Interviewer: The target is the single-stranded DNA-binding protein from Thermotogaceae, possibly just one domain of it, and the binder is a nanobody. Residues are numbered sequentially along each chain.
Target sequence: MPYFNRVILVGRITRDPETRYTTSGRMVATFNLAVNRPPRPDAEEVTDFIRIVTFGKLAEFAKMYLKKGQLILVEGELRLQRWQARDGTTRTTAEIWARDIRFLERKSVSETVEPEFEEEEETEFAESESQIENSDEDIFDDFWRESENPDEPPF
Starting binder sequence: QVQLVESGGGLVQAGGSLRLSCAASRSLSDFQLVGWYRQAPGKQRELVADILSNGRANYADSVKGRFTIARDNAKNTAYLQMNSLKPEDTAVYYCNAAESLSFDDELWGQGTQVTVSS

Modelled complex:
């Protein structure tokens, strides 16, 4: 059966990526992307917050180079992740498993001028680091390898 | 096919310096990420430093403060300045470049030997 699953988003990173490792030692980095909907005259402005997941070498890149506030293009695949809430209900979270990321802001010298200290004082930073637990991505982290052939460098 | 060619390796005493060069056969500005990896005998290849097209660079902890990466798009060349070399820096150094962060078009040089004697 043929298949095709590709999502392309443009938006701003809401927080520095959270990083963790799978049991096989492969890095995973996650962040949210704030994606604005087109403005409409009689409607409130709407921003969607979309969870982005990166694996392997792209995750290492994300850890090192991605920062809150950056404007990026993300190309990846839509994944619907099911999980059990503490009250026993099954919930579904949409994620984008990224394949490529591209910076859209041109060589901004001001990128280092204002690190936006006020956003870093939020408690979400501490919360996001303490919650490096997600297990379902570990089960599927090989997906990128299988679907793209061996994409690891010759290491 | 595009090629990356390293030069500048060799034998140097501990505490010395070397400057590695990586010449690209096409415009270096086409690559989002250019970097240097190294592999010592019996070890896995490891990242030493890389640099984005916008000039932001990152370094392995083991080389911070000693090594500096730079790219010169006008000369289609990336450089790794290695100062305060230690015997632990002995390895084959490889230039690496990627057009996209999918790394589908990742390129590797052939490597240049760096040997740091005590």
How does the starting design sit?

Designer: Mostly through its CDR2 and CDR3 loops. In the binder's CDR2, D50, L52, R56 and N58 gather around the target's Y65, which lies in a helix, and L33 of CDR1 joins them. In CDR3, L101 packs against the target's F61 and I101, while S102 hydrogen-bonds to D100 on a strand. Some framework residues also touch the target, such as L47 at M64. All of this is computed, the structures and the binding effects alike; the effects are plausible, but nobody has measured them.

Interviewer: Take R56->M in CDR2. Does predicted binding drop?

Designer: No, it climbs. R56 hydrogen-bonds to the backbone of the target's Y65 and also packs on that residue. M56 gives up the hydrogen bond but packs on Y65, F103 and K107. A plausible reason is that a nonpolar side chain suits the two aromatic rings in this pose. M56 joins the working design.

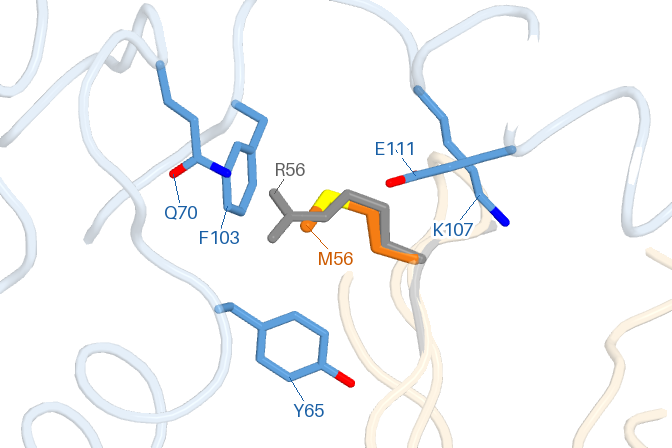
R56->M near the target's Y65, F103 and K107, with the old side chain in gray, the new one in orange and the target's residues in blue. These views use one predicted model apiece and draw its polar contacts as dashes; the text goes by what most predictions agree on, which may be fewer bonds.

Interviewer: Could S29->D + Q32->S + S53->L, two changes in CDR1 and one in CDR2, give a tighter predicted hold?

Designer: Yes, a tighter hold. S29 has no steady contact, whereas D29 forms a salt bridge with the target's R106. Q32 packs on R102; S32 instead hydrogen-bonds to the backbone of F103. S53 also starts without a steady contact, and L53 packs along F103, L104, E105 and R106. Opposite charges and added nonpolar surface probably help, but the three arrive together, so none can claim the gain. All three are carried forward.

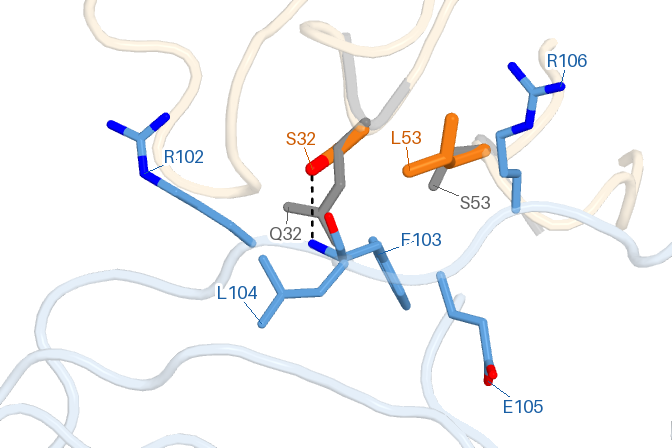
S53->L and Q32->S beside the target's R102, F103, L104, E105 and R106.

Interviewer: Where does S32->Y + L52->I + N54->D land relative to the working design?

Designer: Below it, by prediction. Y32 keeps a hydrogen bond to the backbone of the target's F103 and adds packing on R102. I52 still packs on Y65 and F103, and adds F61. D54, like N54, makes only faint contact. Yet the pose shifts and D29 loses its salt bridge with R106, which may be the cost. The working design keeps S32, L52 and N54.

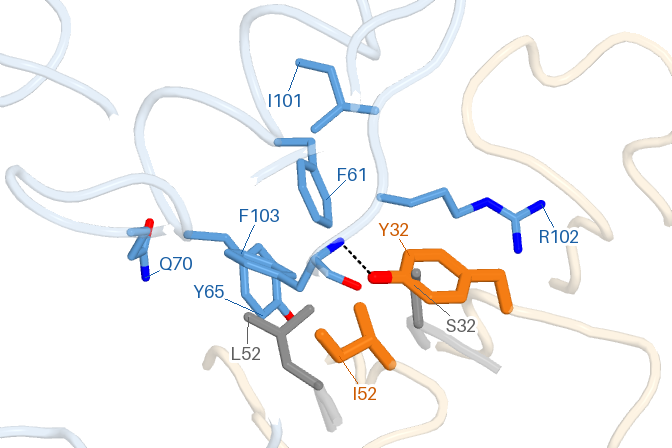
L52->I and S32->Y near the target's F61, Y65, R102 and F103.

Interviewer: Would M56->G + S100->Y + L101->V, spanning CDR2 and CDR3, bind better or worse?

Designer: Far worse, by prediction, and the model settles on no reliable pose. In the working design, M56 packs on the target's Y65 and K67, S100 hydrogen-bonds to D100, and L101 packs on F61, Y65, I101 and F103. Glycine offers no side chain to pack, and valine is smaller than leucine, so lost packing may contribute. The substitutions can't be separated, and all are dropped.

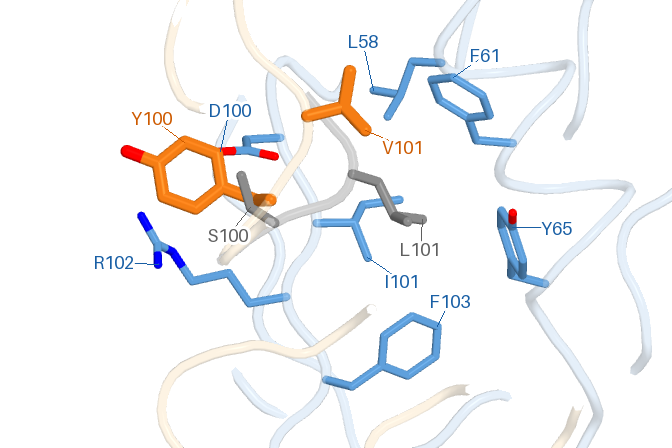
L101->V and S100->Y near the target's F61, Y65, D100, I101 and F103.

Interviewer: Does N58->E, at the end of CDR2, reduce the predicted hold?

Designer: Yes, and by a large margin. N58 only grazes the target's M64, and with E58 there is no trustworthy pose to examine. A negative charge beside nonpolar M64 may be unwelcome, though so faint a contact hardly explains so large a loss. N58 stays.

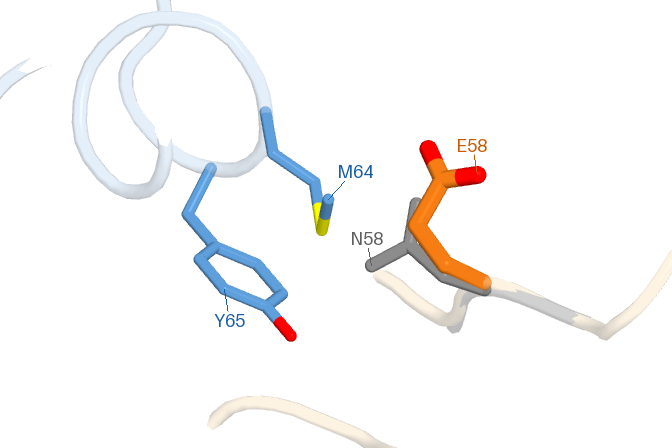
N58->E near the target's M64 and Y65.

Interviewer: Judge M56->R + D105->N, the second of them in CDR3. Does predicted binding drop?

Designer: No, it climbs. M56 packs on the target's Y65 and K67; R56 packs on K67 alone. Position 105 has no steady contact before or after. The contacts don't explain the gain, nor show which substitution matters. Both are carried forward, which returns position 56 to its original arginine, now in different surroundings.

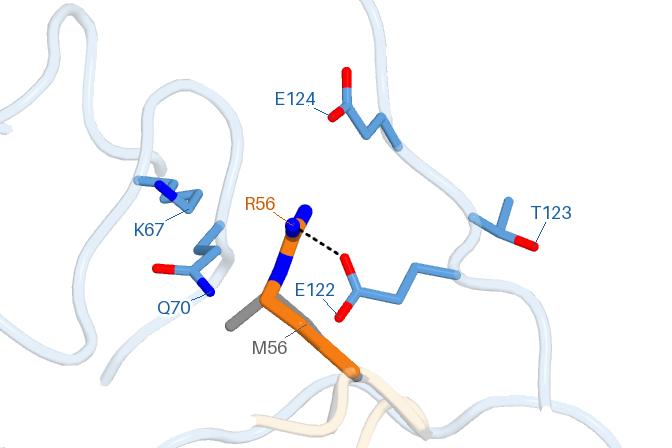
M56->R near the target's K67 and Q70.

Interviewer: Could L53->A in CDR2 tighten the predicted hold?

Designer: No, a looser hold. L53 packs on the target's F103, L104, E105 and R106. A53 loses that packing and gains only a hydrogen bond between its backbone and that of K107. Alanine is probably too small to cover this stretch. As the only substitution here, it makes a fairly clean case for L53, which stays.

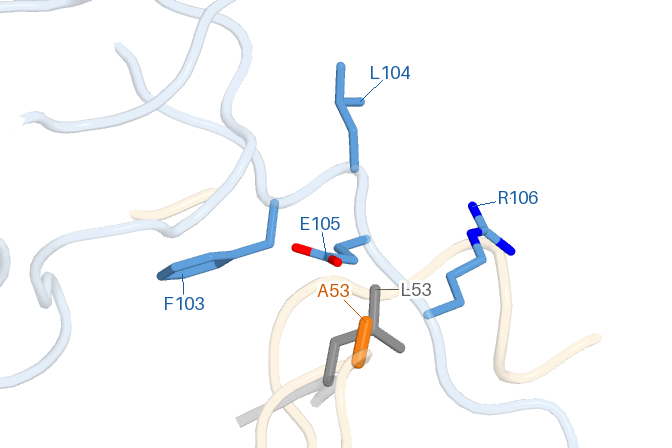
L53->A beside the target's F103, L104, E105 and R106.

Interviewer: Where does S32->N + L33->I + G55->L land?

Designer: Below the working design, by prediction. N32 keeps the hydrogen bond to the backbone of the target's F103 and also packs on R102. I33 still packs on Y65, and L55 gains K107. Elsewhere, L53 loses F103 and L104, and the binder's E99 loses its salt bridge with R102. Those losses may outweigh the gains, but the blame can't be divided. None is kept.

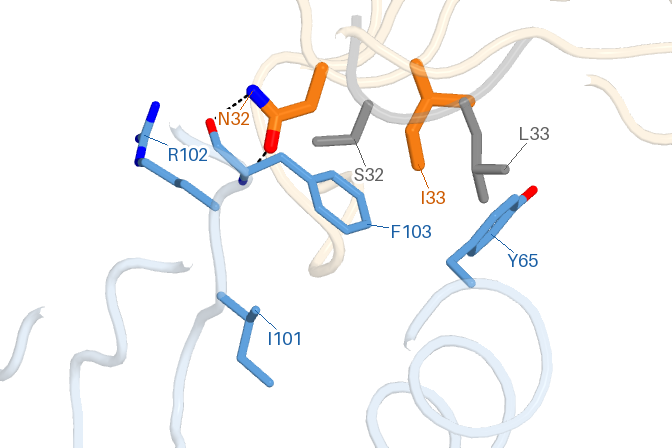
S32->N and L33->I near the target's Y65, R102 and F103.

Interviewer: Would S32->E, on its own in CDR1, bind better or worse?

Designer: Far worse, by prediction. S32 packs on the target's F103 and hydrogen-bonds to its backbone. E32 merely brushes F103, in a different pose. A larger, charged side chain probably suits this spot poorly. S32 stays.

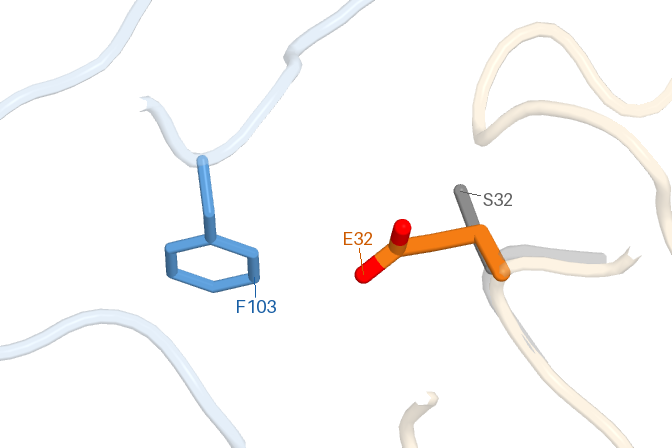
S32->E near the target's F103.

Interviewer: Does A57->L in CDR2 reduce the predicted hold?

Designer: No, the hold is about the same. Neither A57 nor L57 makes steady contact with the target. L53 gains a backbone hydrogen bond with K107, while L101 loses its packing on F103. With no direct contact at stake, a neutral result is unsurprising. The working design keeps A57.

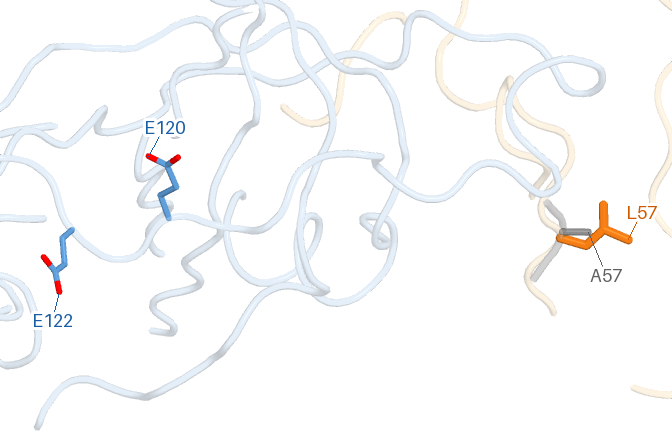
A57->L near the target's E120 and E122.

Interviewer: Judge S32->Q + L52->A + A57->T. Does predicted binding drop?

Designer: Yes, sharply. Q32 still hydrogen-bonds to the backbone of the target's F103 and packs on R102. A52 still touches Y65 and F103, and T57 grazes Y65. But D50 no longer packs on Y65, and L53 loses L104 and E105. Alanine's smaller nonpolar surface at 52 may weaken the packing, though the trio can't be untangled. All three are dropped.

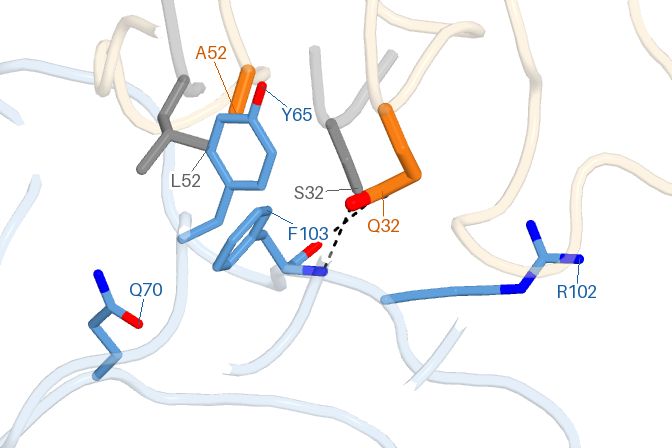
S32->Q and L52->A near the target's Y65, R102 and F103.

Interviewer: Could L53->K + E99->Q + S102->L tighten the predicted hold?

Designer: No, a far looser one, with no dependable pose. In the working design, L53 packs on the target's F103 through R106, E99 forms a salt bridge with R102, and S102 hydrogen-bonds to D100. Neutral glutamine cannot form that salt bridge, and leucine's side chain cannot hydrogen-bond. Either loss could matter, as could K53. The working design is unchanged.

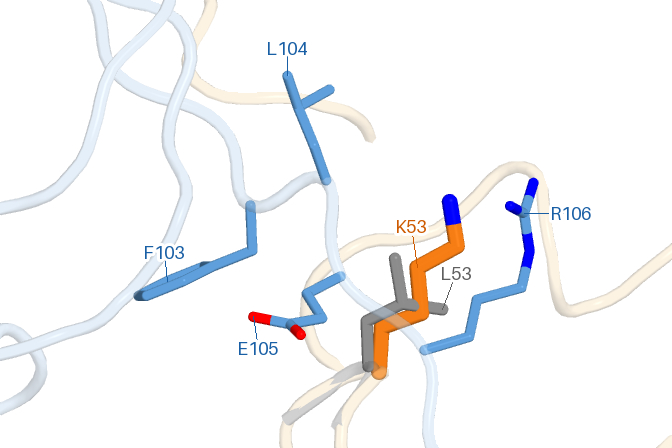
L53->K beside the target's F103, L104, E105 and R106.

Interviewer: Where does D29->V + S100->D + S102->Y land?

Designer: Far below the working design, by prediction, again without a credible pose. D29 forms a salt bridge with the target's R106, which uncharged valine cannot do. S100 and S102 both hydrogen-bond to the target's D100, so an acid at binder position 100 may bring like charges together. The shares of blame are unknown, and all three are rejected.

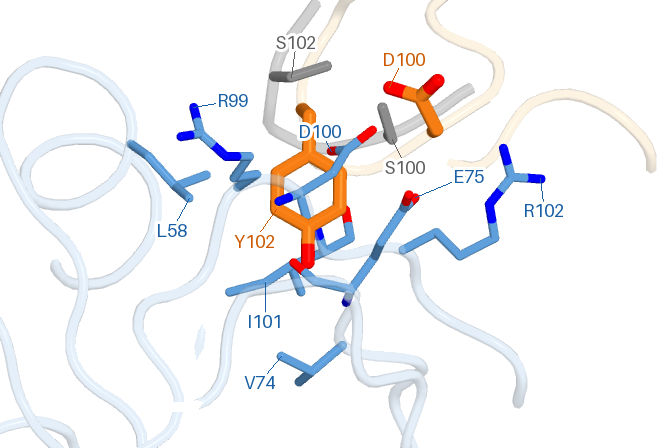
S102->Y and S100->D near the target's R99, D100, I101 and R102.

Interviewer: Would D29->P + D30->E + L52->Y bind better or worse?

Designer: Far worse, by prediction, and no pose can be relied on. Proline cannot replace D29's salt bridge with the target's R106. D30 only grazes R102, and glutamate keeps its charge. L52 packs on Y65 and F103, where tyrosine is bulkier and more polar. Losing the charge at 29 may contribute, but the set hides each effect. None is adopted.

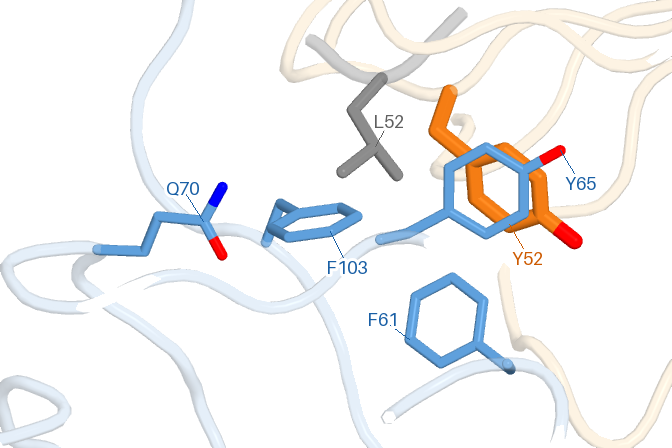
L52->Y near the target's F61, Y65 and F103.

Interviewer: Does S100->A, alone in CDR3, reduce the predicted hold?

Designer: Yes, greatly, and the pose becomes unreliable. S100 hydrogen-bonds to the target's D100 and packs on R102. Alanine is similar in size but lacks the hydroxyl, so the lost hydrogen bond is a likely reason. S100 stays.

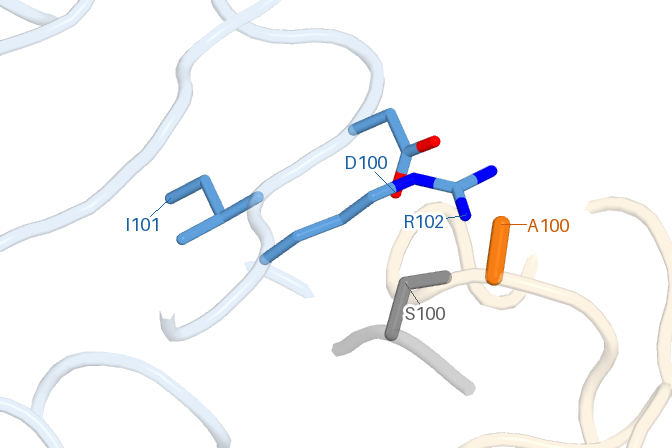
S100->A near the target's D100, I101 and R102.

Interviewer: Which design stands as the overall best?

Designer: The one formed by M56->R + D105->N. Against the starting design it carries S29->D, Q32->S, S53->L and D105->N, and it is predicted to bind far better.
Final binder sequence: QVQLVESGGGLVQAGGSLRLSCAASRSLDDFSLVGWYRQAPGKQRELVADILLNGRANYADSVKGRFTIARDNAKNTAYLQMNSLKPEDTAVYYCNAAESLSFDNELWGQGTQVTVSS

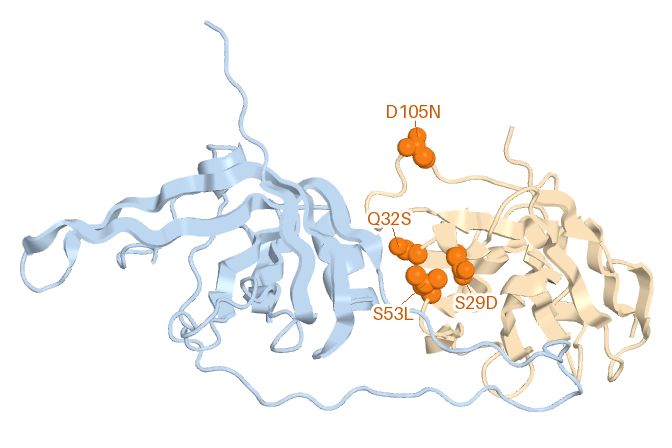
The whole final complex, with the target in pale blue, the binder in pale orange and the side chains that differ from the start as orange spheres.

Interviewer: What does this target want from a binder?

Designer: The predictions favor nonpolar side chains over the target's Y65 and F103, with polar or acidic ones around them. L53 has the clearest support in CDR2, since alanine alone weakens the predicted hold. L33, L52 and L101 look best left as leucine, but their replacements were only tried in groups.

In CDR3, S100 matters at the target's D100: losing its hydroxyl alone is predicted to be very costly. S102 also hydrogen-bonds to D100, and E99 pairs with R102, though neither was tested alone. In CDR1, S32 suits the backbone of F103. Glutamate there fares far worse alone, while tyrosine, asparagine and glutamine appear only in weaker groups. An acid at 29 fits R106, again on grouped evidence.

Avoid glutamate at 58. Position 57 tolerates leucine. Position 56 is unsettled, since methionine and arginine each appear in an improved design, and the benefit of N105 remains unproven.